The starting design is a 63-residue helical minibinder that lies against an HNH nuclease domain-containing protein from Mesorhizobium. All structures and outcomes described here come from computation rather than experiment.

Target sequence: MAGGGLMVKSTLPPRFKFSSAPRFKAIEVKTNTGRHRISPRKRGYDARWDRLAMAFRRANPYCRFCEQEGRDGLADVTDHILPAHEYPDLRYVWSNFQSLCSFHHDNLKQKLEHYARKNGLLDKLAEWSADPDSRPVHLRPIPK

Starting design: QRRERLEEEELFQLVVLYVVDNEGKEDEEELLKRAIRYFRRKYEPDTEEVREVFYDIMKFLRQ

A model of the two together, with the target as the first chain:
Amino acid sequence: MAGGGLMVKSTLPPRFKFSSAPRFKAIEVKTNTGRHRISPRKRGYDARWDRLAMAFRRANPYCRFCEQEGRDGLADVTDHILPAHEYPDLRYVWSNFQSLCSFHHDNLKQKLEHYARKNGLLDKLAEWSADPDSRPVHLRPIPK
Amino acid sequence: QRRERLEEEELFQLVVLYVVDNEGKEDEEELLKRAIRYFRRKYEPDTEEVREVFYDIMKFLRQ
Repeated sequence: MAGGGLMVKSTLPPRFKFSSAPRFKAIEVKTNTGRHRISPRKRGYDARWDRLAMAFRRANPYCRFCEQEGRDGLADVTDHILPAHEYPDLRYVWSNFQSLCSFHHDNLKQKLEHYARKNGLLDKLAEWSADPDSRPVHLRPIPK
Repeated sequence: QRRERLEEEELFQLVVLYVVDNEGKEDEEELLKRAIRYFRRKYEPDTEEVREVFYDIMKFLRQ
């Protein structure tokens, strides 16, 4: 095998990559003996989340929104496409994750979530995350 | 109702959650065997597909 580069990362199966349509079927795991209890001290933060988020960023090391804007930004966080507060059953669902840099996570994604909450459009967040041109007009990328 | 065939994304989701919750102390092959037994309580998983997905996931967790 010619070792001209890191071949493994470029051949990741699609199931490891970002999803435009998160699935809702993972809930059944928590009814079995493998209980996954959220830490009593912090809702949404626990060892399960930490390991999932880390694995996700290893599979998806670049900020999705940066890439959509033509830039190579490194991911700083693993973001819930559909927020875990309103969608607790999707908290640990891999297809509901995306990698974002801190800037996009704290700015564009927050604006999208705020607009979605205000207008009853939370179910559009997956579409808006996957396709910048589908976003509300004022939150689309500025054309050059 | 009980024993549904798993779509690829559902299988991945089950395996990644099981590994994240249970990985650590035991040999990988032992963990895989336990995972398959656990999933069989409710599903009819394809064991070769589970193995493929399992080792892909372990690669990321053991990086």

Residues belong to the binder unless assigned to the target. On helix 1, Phe12, Val16, Leu17 and Val20 cover a surface that includes target Phe16, Leu52 and Trp94, while Gln13 hydrogen-bonds to the backbone of target Tyr92 and Trp94. Glu8, Asp21 and the loop residue Glu23 form salt bridges with target Arg15, Arg48 and Arg51, respectively. On helix 3, Asp56 also pairs with target Arg15, Ile57 and Phe60 rest against target Phe16, and Phe60 and Leu61 make backbone hydrogen bonds to target Arg58. Each trial modifies the incumbent, the best design so far.

## Trial 1: Tyr43Leu

The Tyr43Leu variant is predicted to be less able to bind the target. Neither residue makes a lasting target contact from this loop, so the effect is presumably indirect. Elsewhere, Leu17 loses target Val29 and Ile57 loses target Phe16.

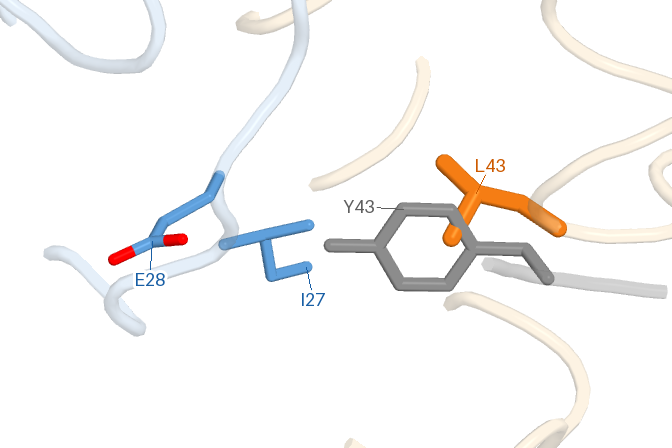
Tyr43Leu near target Ile27 and Glu28, with the old side chain gray, the new one orange and target residues blue. Throughout, dashed lines are the polar contacts of just the one model drawn; a bond that most other predictions lack is treated as absent in the text.

## Trial 2: Asp21Glu

Swapped into the incumbent, Asp21Glu impairs modelled binding. The longer acid on helix 1 keeps the salt bridge to target Arg48 and reaches target Asn32. Helix 3 gains contacts, but Leu17 sheds packing and Gln13 loses its hydrogen bond to target Tyr92, which may cost more.

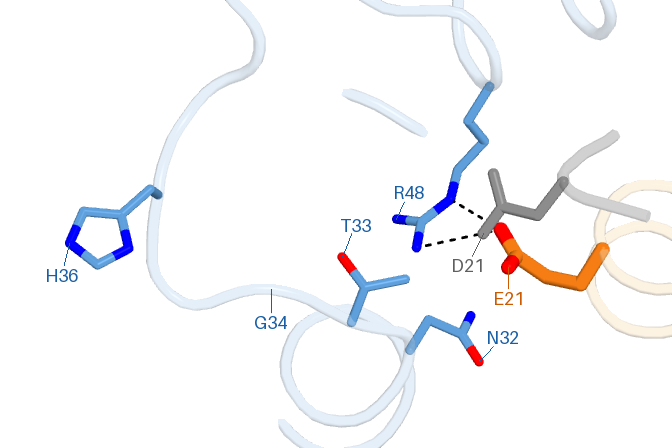
Asp21Glu with target Asn32, His36 and Arg48.

## Trial 3: Glu52Gln

For Glu52Gln, the computed verdict is stabilizing for binding. This helix 3 position has no persistent target contact before or after. However, Glu49 replaces Asp56 as a partner of target Arg15, Ile57 moves from target Phe16 to target Trp94, and Leu61 meets target Arg51. Removing a charge may let the helix settle better. The edit is carried forward.

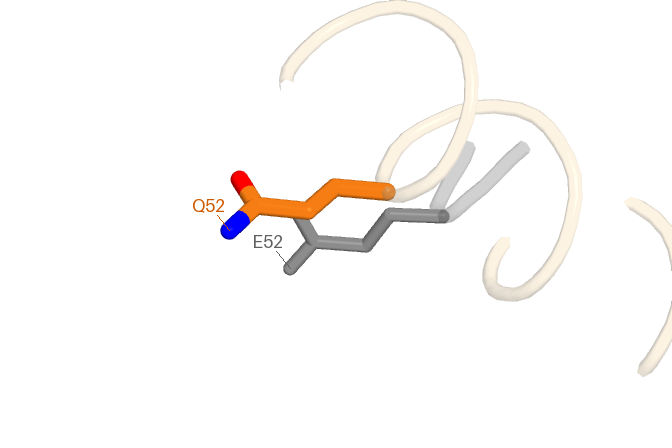
Glu52Gln, with no target residue near enough to draw.

## Trial 4: Glu8Lys

The binder with Glu8Lys is predicted to underperform the incumbent. The salt bridge from this helix 1 position to target Arg15 disappears, the pose shifts, and Phe12 and Glu49 also lose that arginine. Repulsion between like charges is a plausible cause.

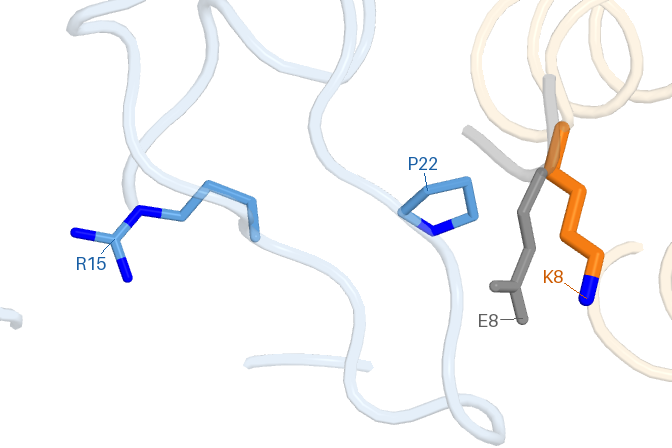
Glu8Lys with target Arg15 and Pro22.

## Trial 5: Asp21Glu alongside Gln52

Placed in the present incumbent, Asp21Glu seems strongly unfavorable to predicted binding. Glutamate again pairs with target Arg48 and now touches target Thr31, but the binder moves, breaking the bridge between Glu49 and target Arg15. Both trials suggest that aspartate's shorter reach suits this site.

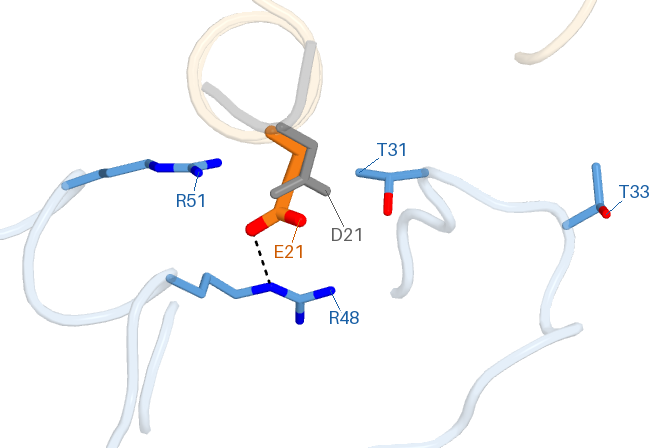
Asp21Glu with target Thr31, Arg48 and Arg51.

## Trial 6: Leu6Ile, Glu9Asn, Arg62Lys

Together, Leu6Ile, Glu9Asn and Arg62Lys are expected to leave the design far less able to bind. Leu6 lay against target Ile27, Glu9 paired with target Arg23, and Arg62 grazed target Arg58. In the shifted pose, no replacement holds a contact, and their individual costs cannot be separated.

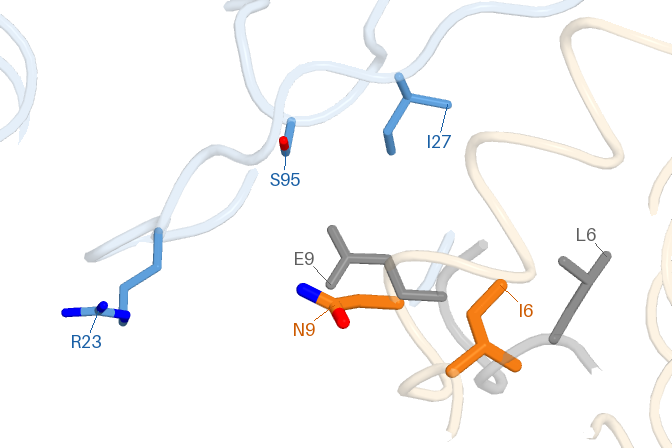
Glu9Asn and Leu6Ile with target Arg23, Ile27 and Ser95.

## Trial 7: Glu9Val, Leu14Phe, Leu61Met

Introducing Glu9Val, Leu14Phe and Leu61Met severely impairs computed binding. Val9 cannot keep the salt bridge to target Arg23, and position 14 trades target Phe24 for target Val29. Met61 adds target Ala55 but lacks the backbone hydrogen bond to target Arg58. The pose changes, and the new packing apparently fails to repay the lost polar bonds.

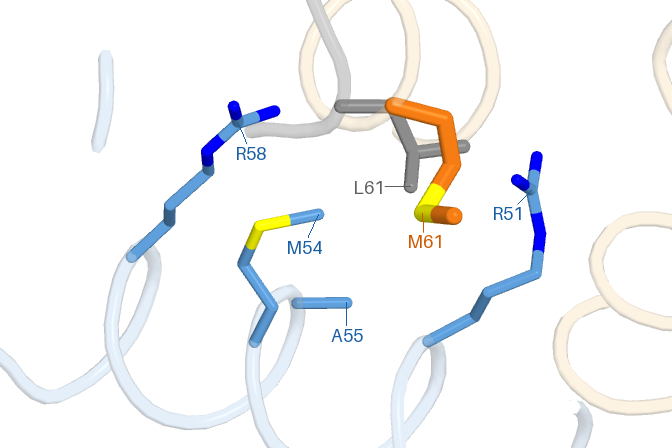
Leu61Met with target Arg51, Ala55 and Arg58.

## Trial 8: Leu6Gln, Glu8Gln, Glu23Lys

The prediction for Leu6Gln, Glu8Gln and Glu23Lys is strongly destabilizing for binding. No reliable pose emerges, so only the old contacts offer clues. The edits remove the acids paired with target Arg15 and Arg51 and put a polar group where leucine met target Ile27; any of these could contribute.

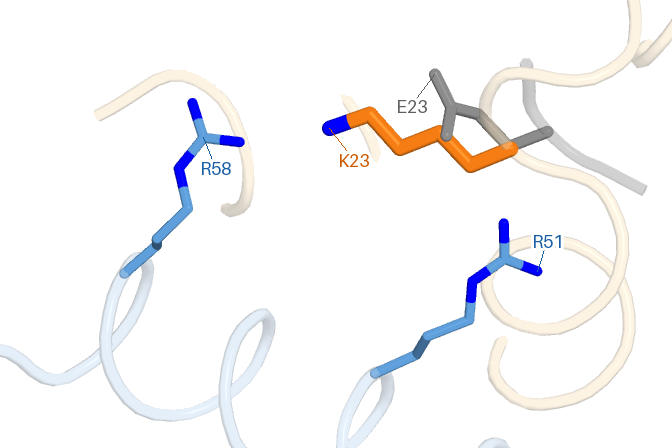
Glu23Lys with target Arg51 and Arg58.

## Trial 9: Leu14Val

The binder with Leu14Val falls short of the incumbent in predicted binding. This helix 1 position leaves target Phe24 for target Ile27 and Val29. Glu10 gains a salt bridge to target Lys25, while Glu49 loses its own to target Arg15. Valine's lower helix propensity may tip this mixed exchange.

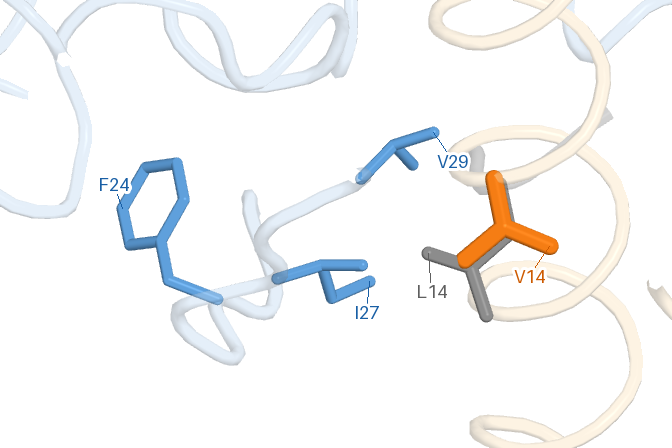
Leu14Val with target Phe24, Ile27 and Val29.

## Trial 10: Glu8Gln, Phe12Ile, Phe60Met

Combining Glu8Gln, Phe12Ile and Phe60Met appears highly unfavorable to modelled binding. Neutral Gln8 only brushes target Arg15, Ile12 loses target Phe16 and Trp94, and the binder shifts. Met60 retains most of phenylalanine's contacts, which hints that the helix 1 edits matter more, although none is isolated.

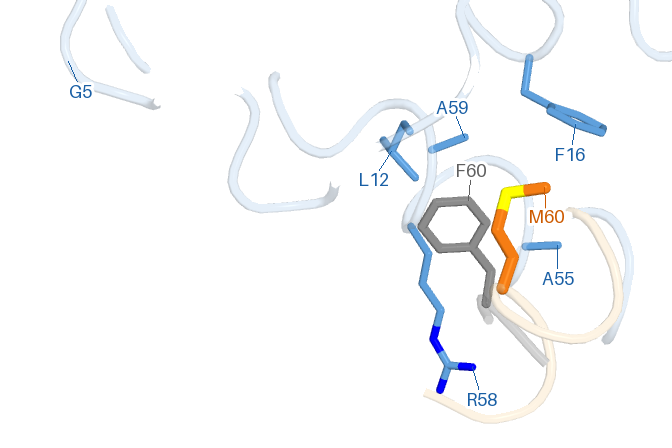
Phe60Met with target Leu12, Phe16, Ala55, Arg58 and Ala59.

## Trial 11: Glu8Leu, Leu17Tyr, Val20Phe

The variant carrying Glu8Leu, Leu17Tyr and Val20Phe is predicted to be much less able to bind, and its placement is uncertain. Leucine cannot form a salt bridge with target Arg15, and aromatic rings may crowd the space where Leu17 and Val20 fitted against target Arg48 and Leu52.

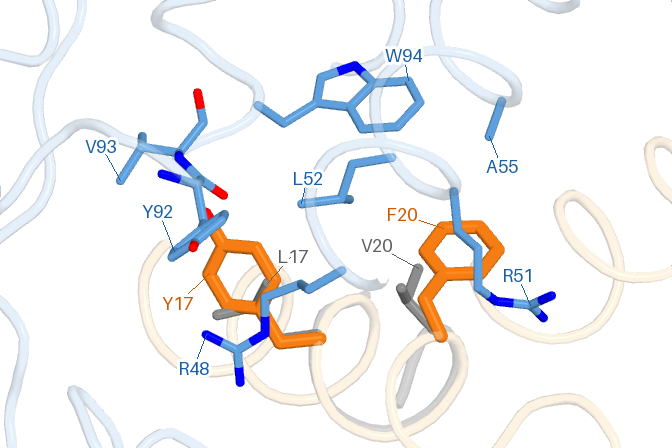
Val20Phe and Leu17Tyr laid onto the earlier pose, with target Arg48, Arg51, Leu52 and Tyr92.

## Trial 12: Leu6Gln, Phe12Val, Tyr38Phe

Swapped into the incumbent, Leu6Gln, Phe12Val and Tyr38Phe sharply reduce predicted binding, leaving no trustworthy pose. Tyr38, on helix 2, had no stable contact, whereas Leu6 met target Ile27 and Phe12 spanned target Arg15, Phe16 and Trp94. Reduced hydrophobic coverage is one possible explanation.

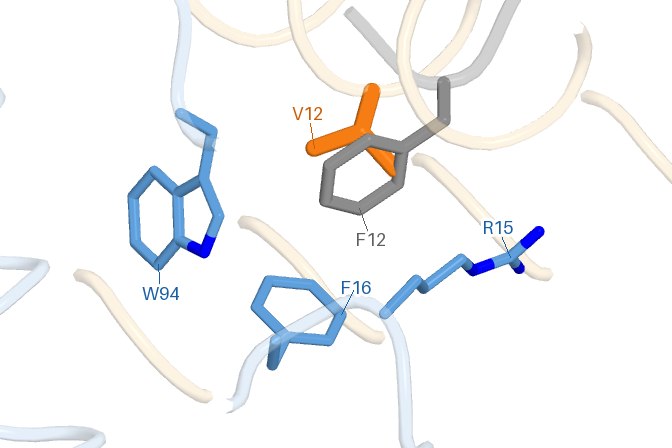
Phe12Val laid onto the earlier pose, with target Arg15, Phe16 and Trp94.

## Trial 13: Glu10Met

For Glu10Met, the modelled verdict is destabilizing for binding. Glutamate on helix 1 lay against target Phe24 and Ile27, and methionine stays with neither. Greater hydrophobicity apparently does not ensure packing, even beside nonpolar neighbors.

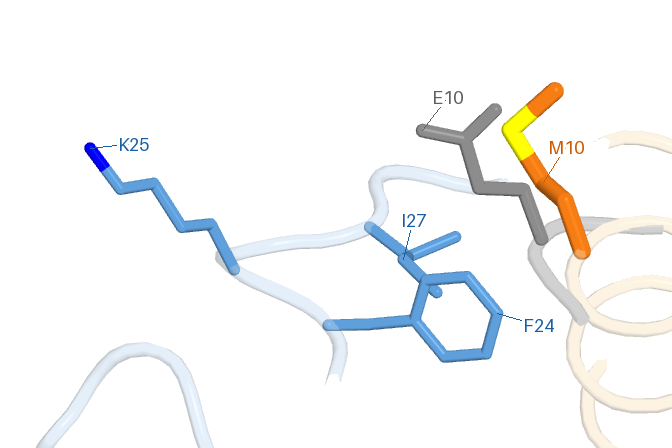
Glu10Met with target Phe24, Lys25 and Ile27.

## Trial 14: Ile57Glu

The binder with Ile57Glu is expected to underperform the incumbent by a wide margin, and cannot be placed with confidence. Isoleucine on helix 3 rested against target Trp94. A carboxylate there would probably have to shed water without a compensating positive charge.

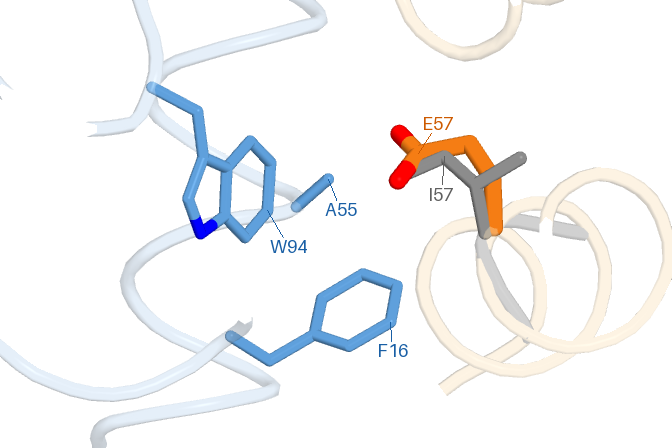
Ile57Glu laid onto the earlier pose, with target Phe16, Ala55 and Trp94.

## Trial 15: Phe60Trp

In the incumbent, Phe60Trp seems unfavorable to computed binding. Tryptophan keeps target Ala55, Arg58 and Ala59 and reaches target Trp94, but gives up target Leu12 and Phe16. The smaller ring may better match the surface facing helix 3.

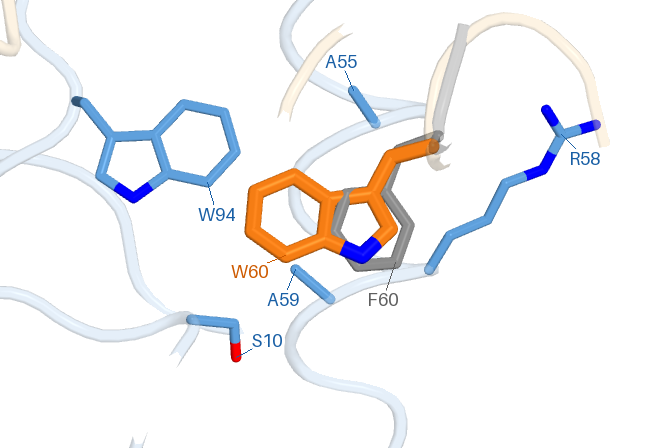
Phe60Trp with target Ala55, Arg58, Ala59 and Trp94, the old binder laid onto the new pose.

## Trial 16: Asp56Gly, Lys59Arg, Gln63Met

Together, Asp56Gly, Lys59Arg and Gln63Met are predicted to leave the design better able to bind. On helix 3, Gly56 only skims target Phe16, where aspartate had packed, and position 59 still lacks a lasting contact. The terminal Met63, like glutamine, lies against target Arg58.

Val16 and Ile57 now reach target Phe16, and Gln13 gains packing on target Trp94 while losing its hydrogen bond to target Tyr92. Removing aspartate may let nonpolar groups close around target Phe16, but no single edit can take the credit. All three are carried forward.

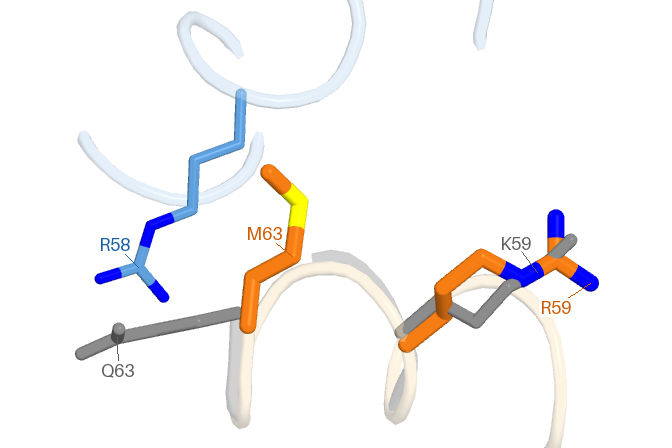
Gln63Met and Lys59Arg with target Arg58, the old binder laid onto the new pose.

## Trial 17: Val16Ile

Introducing Val16Ile greatly impairs modelled binding. This helix 1 position keeps target Trp94 but exchanges target Phe16 for target Leu52. As the pose shifts, Phe12 also loses target Phe16, and Val20 loses its backbone hydrogen bond to target Arg51. Despite new hydrogen bonds elsewhere, the extra carbon seems to disturb a close fit.

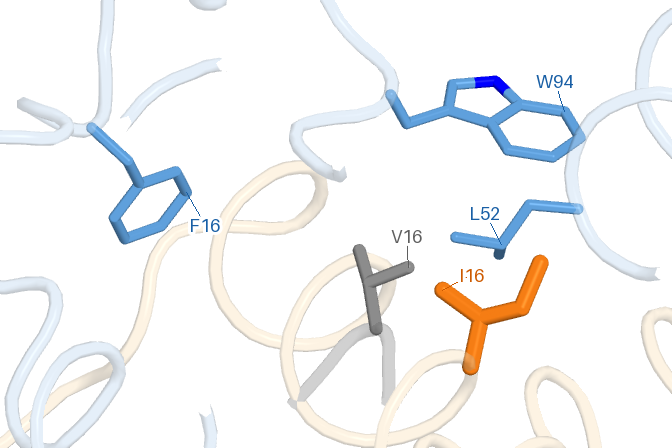
Val16Ile with target Phe16, Leu52 and Trp94.

## Trial 18: Gln13Ile, Val53Trp, Ile57Leu

The computed verdict on Gln13Ile, Val53Trp and Ile57Leu is strongly destabilizing for binding, with no dependable pose. Isoleucine's side chain cannot reproduce glutamine's hydrogen bond to the backbone of target Trp94. The other edits alter bulk and shape beside target Phe16, so the cause remains unresolved.

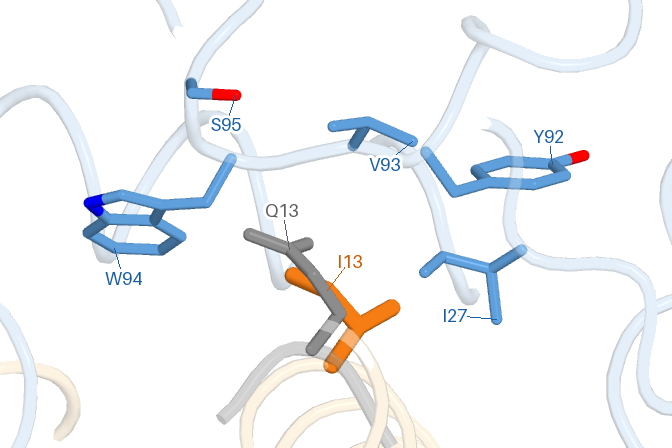
Gln13Ile laid onto the earlier pose, with target Ile27, Val93 and Trp94.

## The final design and the target's preferences

The best design carries Glu52Gln, Asp56Gly, Lys59Arg and Gln63Met. It is predicted to bind far better than the start, through a confidently modelled interface.

Final design: QRRERLEEEELFQLVVLYVVDNEGKEDEEELLKRAIRYFRRKYEPDTEEVRQVFYGIMRFLRM

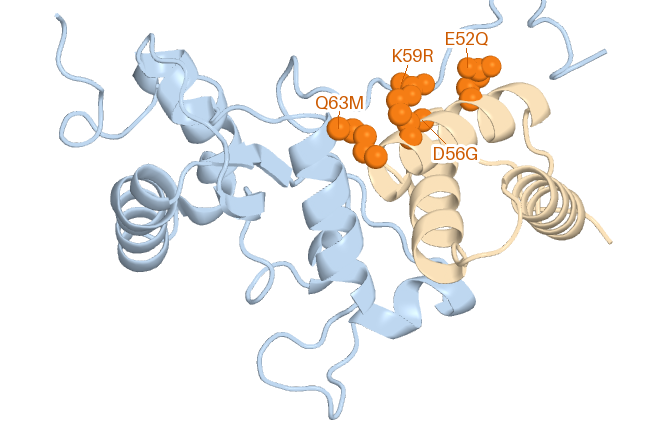
The final complex, with the target pale blue, the binder pale orange and side chains that differ from the start as orange spheres.

The predictions favor a closely fitted nonpolar center: aromatic Phe12, compact Val16 and aliphatic Ile57 against target Phe16 and Trp94, and Phe60 spanning target Phe16, Ala55, Arg58 and Ala59. Moderately sized Leu17 and Val20 cover target Arg48, while Gln13 supplies an amide for the target backbone. Support for positions 12, 13, 17 and 20 rests on contacts and combined edits only.

Around this center, the predictions favor acids facing arginines: the short Asp21 for target Arg48, Glu23 for target Arg51 and, in earlier poses, Glu8 for target Arg15. They disfavor reversing these charges, lengthening position 21, enlarging positions 16 or 60, or placing an acid at 57. The predicted gains come from adjusting helix 3 and its tail while leaving the nonpolar anchors intact.